The target is an acylphosphatase from Pasteurellaceae, a small enzyme that hydrolyses acyl phosphates. The site spans a glycine-containing loop, a helix bearing aromatic and basic side chains, and neighbouring strands.

The target's sequence: MKVKKFAVYGRVQGVGFRYFTWKEACKIGLTGWVKNLSDGSVLVIAKGSEEQLTQLYQWLQRGSPSAEVKQVIMEDYPDNESFHDFSVRRT

The starting minibinder, 66 residues long: ESERERAIRFVRREVIRLYKELPSPELKRNLLRFMEVLINDPNPTYKSVEIGLLDFSKEEVKRYNQ

Structure prediction before any mutation:
Amino acid sequence: MKVKKFAVYGRVQGVGFRYFTWKEACKIGLTGWVKNLSDGSVLVIAKGSEEQLTQLYQWLQRGSPSAEVKQVIMEDYPDNESFHDFSVRRT
Amino acid sequence: ESERERAIRFVRREVIRLYKELPSPELKRNLLRFMEVLINDPNPTYKSVEIGLLDFSKEEVKRYNQ
Repeated sequence: MKVKKFAVYGRVQGVGFRYFTWKEACKIGLTGWVKNLSDGSVLVIAKGSEEQLTQLYQWLQRGSPSAEVKQVIMEDYPDNESFHDFSVRRT
Repeated sequence: ESERERAIRFVRREVIRLYKELPSPELKRNLLRFMEVLINDPNPTYKSVEIGLLDFSKEEVKRYNQ
């Protein structure tokens, strides 16, 4: 199990991105959370297998139907938080 | 009335309210597109509807309103 951070850039706020990310993460079986950041990006923290995290990374390249994703940066993230589900955090 | 029907009625009511409050045509358009997603959900819950409408809430839109 690994924890990754995904920074998602583009036209990605106000387009339901967090809802679709939540649904996709649950479908894959990931835990973690998704949040809108003040710079207009979306931040995803997810815990799972490398295969599960790769699936999420690939999905985030397209994102929600109305989103225009320009870039997704995936990085290692410290595994020091307990995750019991996948959640949506308010801005 | 089933749980699905209650959830769908809740979505429509909230969409009407939010539509009137949104500041831009783009946000209004995105809200209507998203309403279709929520009413076509095979297993809607109040939680999934709340999550779905979060981007259009007054608190979130204040930060997005530029």

All structures and binding outcomes here are computed, with nothing measured by experiment. Each mutant carries substitutions in the binder and is built from, and compared with, the best design so far, called the incumbent.

Is poorer binding expected with aspartate in place of Glu60, a helix 4 residue salt-bridged to target Arg18? No, better binding is predicted, and this mutant becomes the incumbent. Asp60 pairs with both target Arg18 and Arg90, suggesting that the shorter acid sits better between them. Binder Ser57 also gains a hydrogen bond to target Arg90, and binder Tyr64 meets target Leu37 and Ser38.

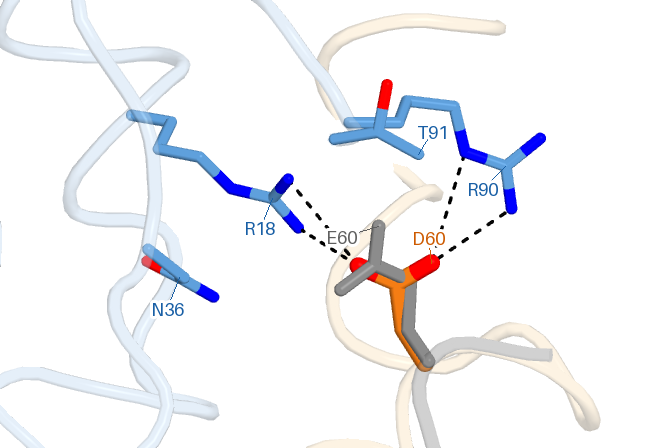
Aspartate (orange) in place of Glu60 (gray), with target Arg18, Asn36, Arg90 and Thr91 (blue). Throughout, dashed lines are the polar contacts of just the one model drawn; the text goes by what most predictions agree on, which may be fewer bonds.

What follows from aspartate in place of Ser57, the loop residue now hydrogen-bonded to target Arg90? Predicted binding is essentially unaltered, and the incumbent stays. Asp57 forms a salt bridge with that arginine, perhaps worth little more than the hydrogen bond it replaces.

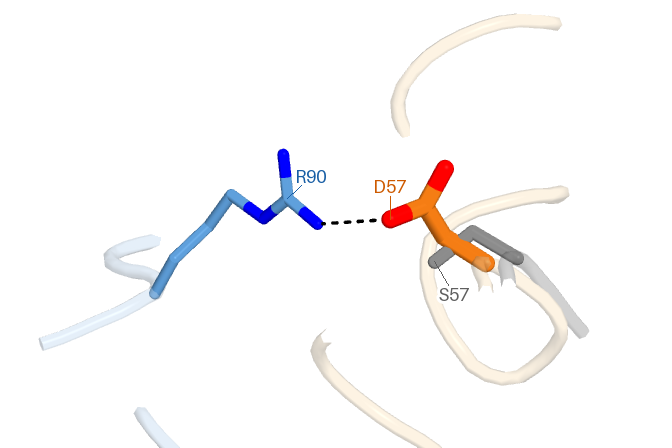
Aspartate in place of Ser57, beside target Arg90.

Can serine go in place of Phe56, a helix 3 residue that only grazes target Gly14, without costing predicted binding? No, predicted binding drops sharply, and no reliable bound arrangement emerges. So slight a contact does not explain this; the ring may support the binder's own fold.

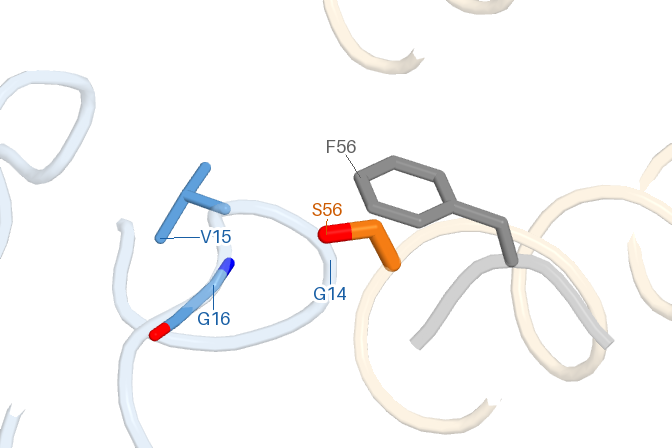
Serine in place of Phe56, near target Gly14, Val15 and Gly16.

Binder Asp55, on helix 3, hydrogen-bonds to the backbone of target Gly14, Val15 and Gly16 and pairs with target Arg18. Is lysine in its place predicted to make a stronger or weaker binder? Far weaker, by prediction, with no dependable placement on the target. A loop suited to cradling an anion, with an arginine alongside, probably rejects a long, positive side chain.

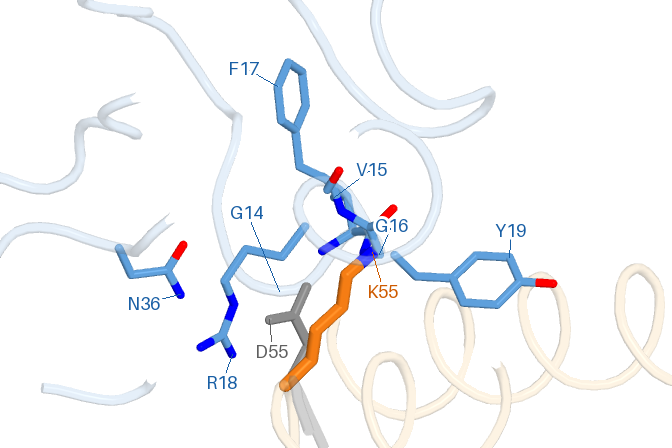
Lysine in place of Asp55, laid onto the earlier design's pose, with target Gly14 through Tyr19.

Binder Ile51 rests against target Tyr19, Trp22 and Val88, while binder Tyr64 touches target Asn36, Leu37, Ser38 and the Arg90 backbone. Does the modelled binder hold on as well with glutamate in place of Ile51 and arginine in place of Tyr64? No, its predicted hold is much poorer. Glu51 retains only target Val88, and Arg64 lies against target Gln13. A charge facing the aromatic patch is plausibly costly, but neither substitution is tested alone.

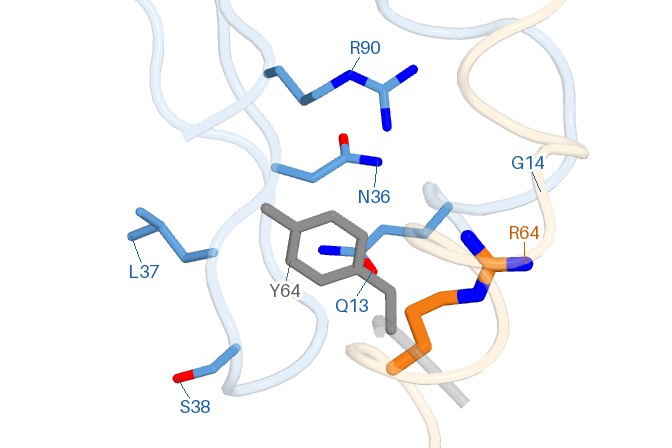
Arginine in place of Tyr64, with target Gln13, Asn36, Leu37, Ser38 and Arg90.

Is poorer binding expected with tyrosine in place of Gly52, which brushes target Tyr19 from helix 3? Yes, predicted binding is much weaker. The new ring contacts target Tyr19, but binder Phe34 loses that partner and binder Asp60 loses target Arg90. The added bulk probably disturbs a close fit that glycine allows.

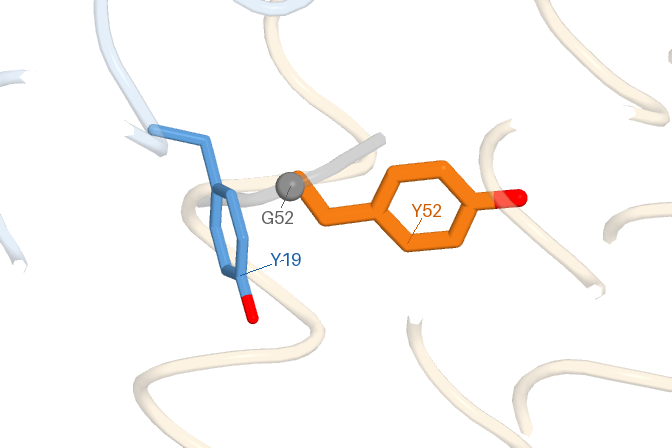
Tyrosine in place of Gly52, beside target Tyr19.

What is the consequence of glutamate in place of Lys62, a helix 4 residue with no lasting target contact? Computed binding is about the same, so the incumbent remains. Glu62 finds no steady partner either, which likely explains why reversing the charge is tolerated.

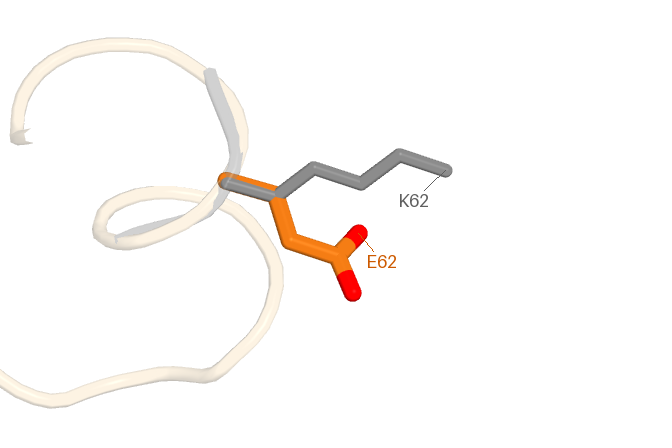
Glutamate in place of Lys62, with no target residue close enough to draw.

Binder Glu26 pairs with target Arg11, and binder Leu54 leans on target Arg18 and Arg90. Is it safe to order proline in place of Glu26 and arginine in place of Leu54? No, binding is expected to fall steeply. Pro26 loses the salt bridge, and Arg54, despite a hydrogen bond to the target's Val88 backbone, brings positive charge near target Arg90. That arginine also loses binder Ser57 and Asp60. Either substitution, or both, could be responsible.

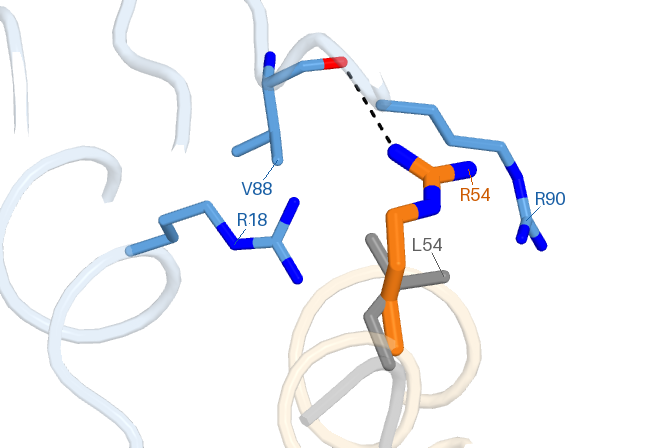
Arginine in place of Leu54, with target Arg18, Val88 and Arg90.

Would modelled binding be stronger or weaker with isoleucine in place of Asp55, which holds the target's loop and Arg18, and glutamate in place of Gln66, which has no steady partner? It is predicted to be far weaker, without a trustworthy complex. Isoleucine's side chain cannot accept hydrogen bonds, making it the likelier cause, although the two effects are not separated.

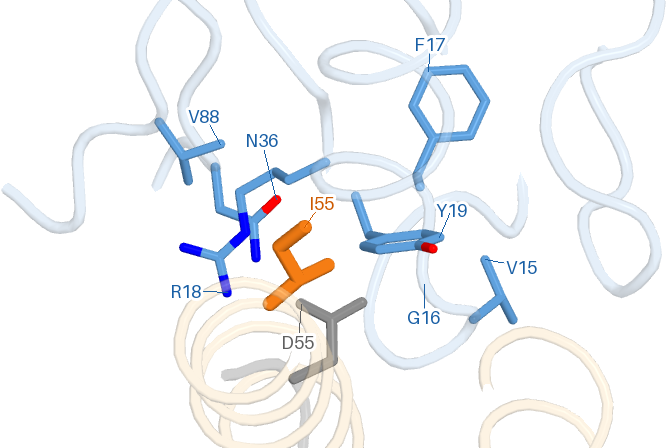
Isoleucine in place of Asp55, laid onto the earlier design's pose, with target Val15 through Tyr19.

Binder Val37 touches target Phe20, and binder Ile51 meets target Tyr19, Trp22 and Val88. Is the modelled hold as good with arginine in place of Val37 and valine in place of Ile51? No, this mutant is predicted to hold on less well. Both positions keep their partners, and Arg37 adds target Pro65, so the contacts leave the decline unexplained.

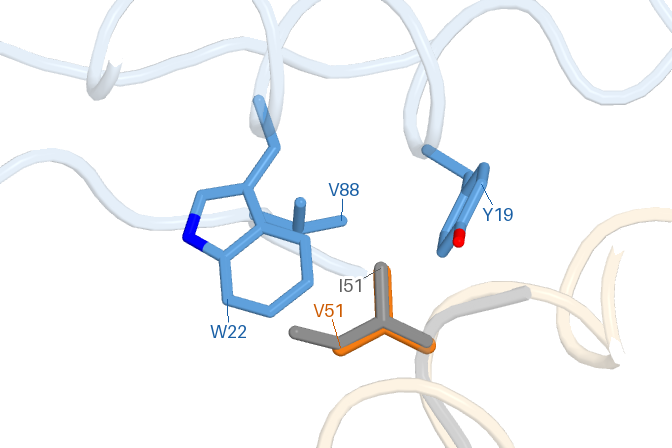
Valine in place of Ile51, with target Tyr19, Trp22 and Val88.

Is poorer binding expected with threonine in place of Asn30, which hydrogen-bonds to the target's Gly14 backbone, and asparagine in place of the loop-binding Asp55? Yes, modelled binding is much worse, and the binder's position becomes uncertain. Asparagine keeps aspartate's shape without its charge, hinting that the charge matters, though Thr30 may share the blame.

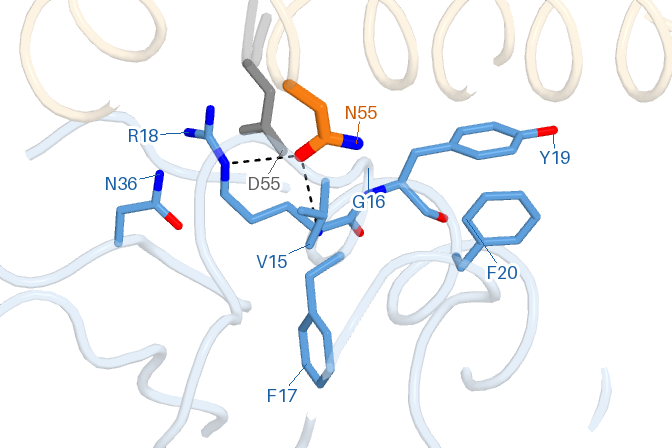
Asparagine in place of Asp55, with target Val15 through Phe20 and Asn36.

What follows from isoleucine in place of Leu38, which touches target Tyr19, and glutamine in place of Asp55 at the target's loop? Predicted binding is reduced. Ile38 keeps its partner, but Gln55 retains only the hydrogen bond to the target's Gly16 backbone, and binder Phe34 leaves target Gly16 and Phe20. The longer, neutral amide probably suits the loop poorly, though its effect is not isolated.

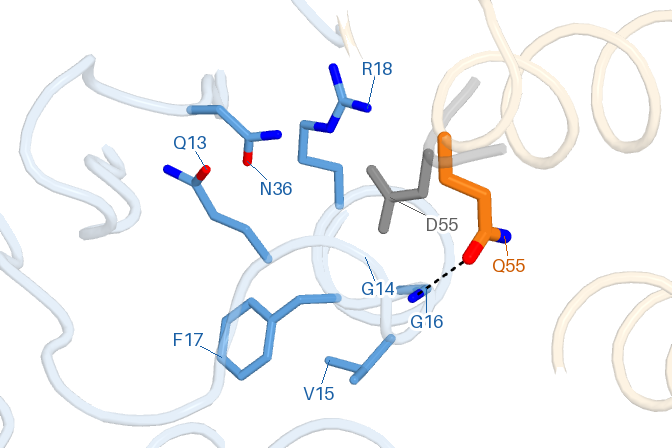
Glutamine in place of Asp55, with target Gln13 through Arg18 and Asn36.

Binder Ser57 hydrogen-bonds to target Arg90, while binder Arg63 skims target Arg90 and Thr91. Is it safe to order aspartate in place of Ser57 and asparagine in place of Arg63? Yes, binding is expected to improve, and this mutant becomes the incumbent. Asp57 salt-bridges target Arg90 and Asn63 grazes target Ser38, while binder Tyr64 leaves target Asn36, Leu37 and Ser38. Since Asp57 alone makes little difference, the gain seems to need Asn63, perhaps because it removes a positive charge near target Arg90.

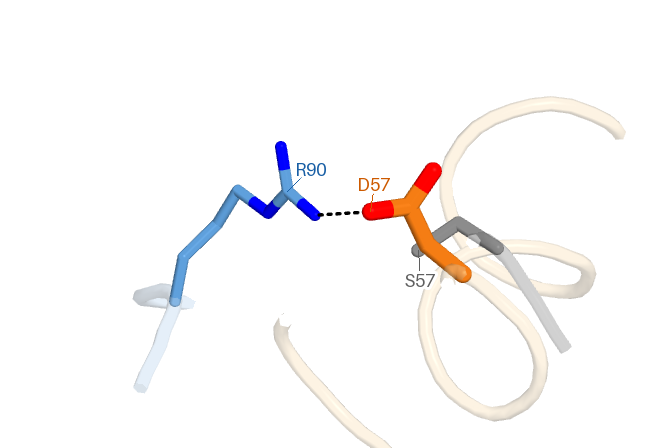
Aspartate in place of Ser57, next to target Arg90.

Neither Val11, on the binder's helix 1, nor Pro44, in a binder loop, has a lasting target contact. Would modelled binding be stronger or weaker with alanine in place of Val11 and isoleucine in place of Pro44? It is predicted to be stronger, and both substitutions join the incumbent. Neither new residue steadily touches the target, so contacts offer no explanation; an effect on the binder's fold is possible.

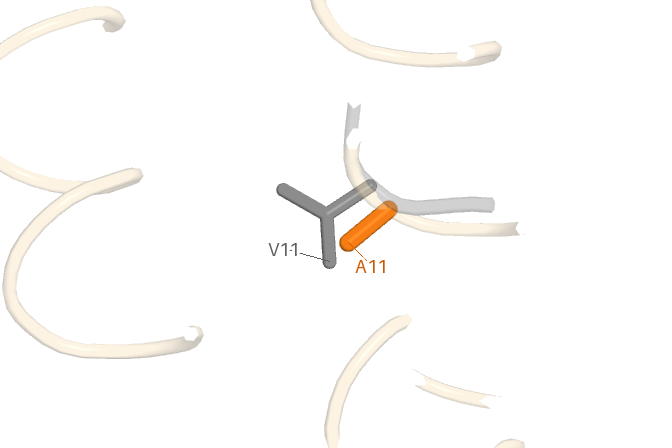
Alanine in place of Val11, with no target residue close enough to draw.

Does the modelled binder hold on as well with aspartate in place of Glu26, the helix 2 partner of target Arg11? Yes, its predicted hold is comparable, and the incumbent stays. The shorter acid hardly reaches that arginine, while binder Leu27 gains target Gly14. The salt bridge may be dispensable, or the new contact may compensate.

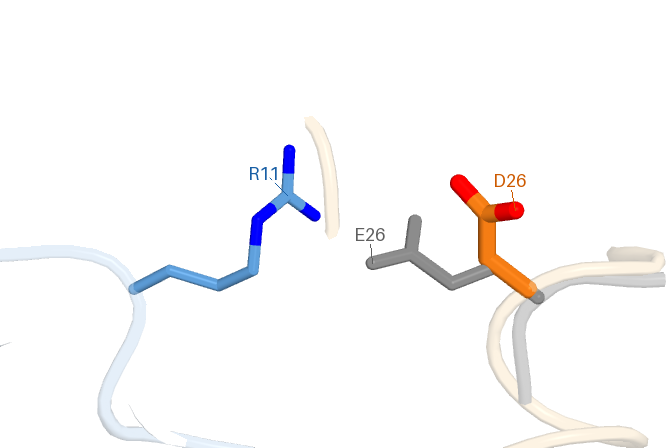
Aspartate in place of Glu26, near target Arg11.

Is poorer binding expected with methionine in place of Phe34, which lies against target Gly16, Tyr19 and Phe20 from helix 2? No, far better binding is predicted, and this mutant becomes the incumbent. Met34 keeps target Tyr19 and Phe20 but leaves Gly16, and binder Val37 now reaches target Tyr19, although binder Asp41 loses its hydrogen bond there. A flexible, nonpolar chain may fit those rings more snugly than a rigid ring does.

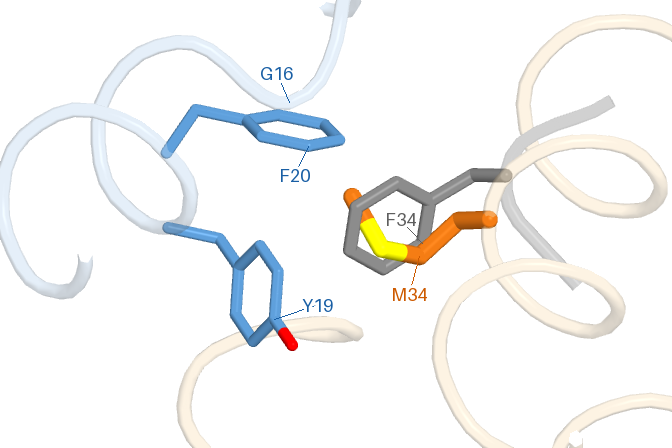
Methionine in place of Phe34, with target Gly16, Tyr19 and Phe20.

What is the consequence of leucine in place of Arg33, a helix 2 residue hydrogen-bonded to target Ser66? Computed binding is about the same, so the incumbent remains. Leu33 merely brushes that serine, suggesting that the hydrogen bond adds little.

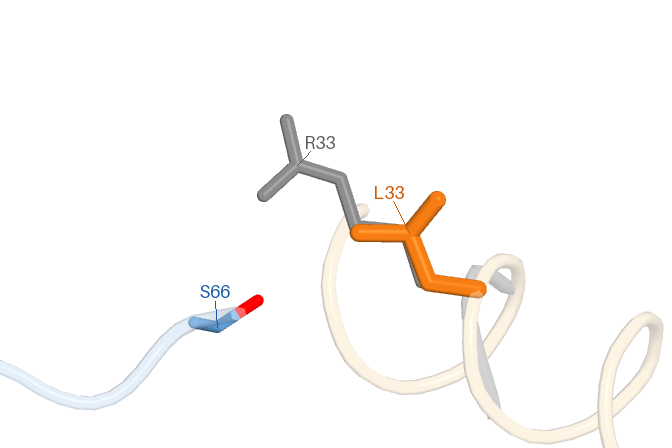
Leucine in place of Arg33, near target Ser66.

Can serine go back in place of Asp57, which lies against and salt-bridges target Arg90, without costing predicted binding? Yes, binding is expected to hold steady, and the incumbent keeps Asp57. Ser57 hydrogen-bonds to that arginine and binder Glu59 forms a salt bridge with it, probably making up the difference.

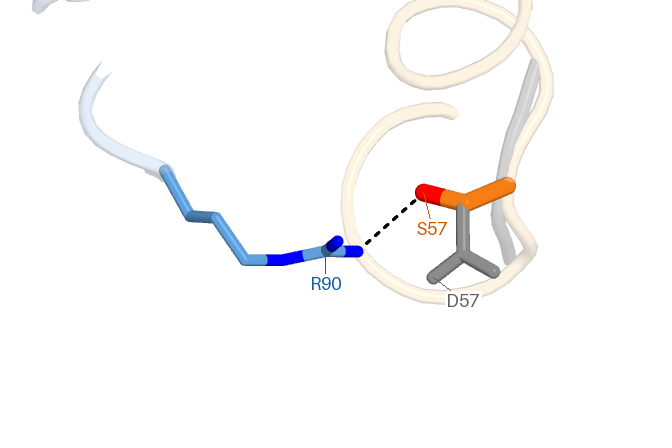
Serine in place of Asp57, beside target Arg90.

The best design overall carries Ala11, Met34, Ile44, Asp57, Asp60 and Asn63. It is predicted to bind far better than the start, with a confidently modelled interface.

Its sequence: ESERERAIRFARREVIRLYKELPSPELKRNLLRMMEVLINDPNITYKSVEIGLLDFDKEDVKNYNQ

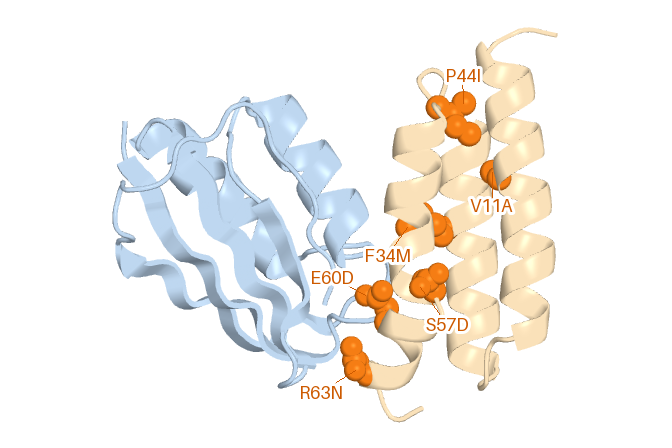
The final complex, with the target pale blue, the binder pale orange, and side chains that differ from the start as orange spheres.

The predictions favor a binder with aspartate at position 55, engaging the target's Gly14 to Gly16 loop and Arg18; every mutant that replaces it fares worse. They favor nonpolar side chains over target Tyr19, Phe20 and Trp22, namely methionine at binder position 34 alongside Val37, Leu38 and Ile51. Around target Arg18 and Arg90, they favor binder Asp60, aspartate or serine at 57, and apparently a neutral residue at 63. Binder positions 26, 33 and 62 tolerate aspartate, leucine and glutamate, respectively. The predictions argue against adding bulk at binder Gly52 or shrinking Phe56 and, less certainly because those substitutions come in pairs, against charges at binder positions 37, 51 and 54.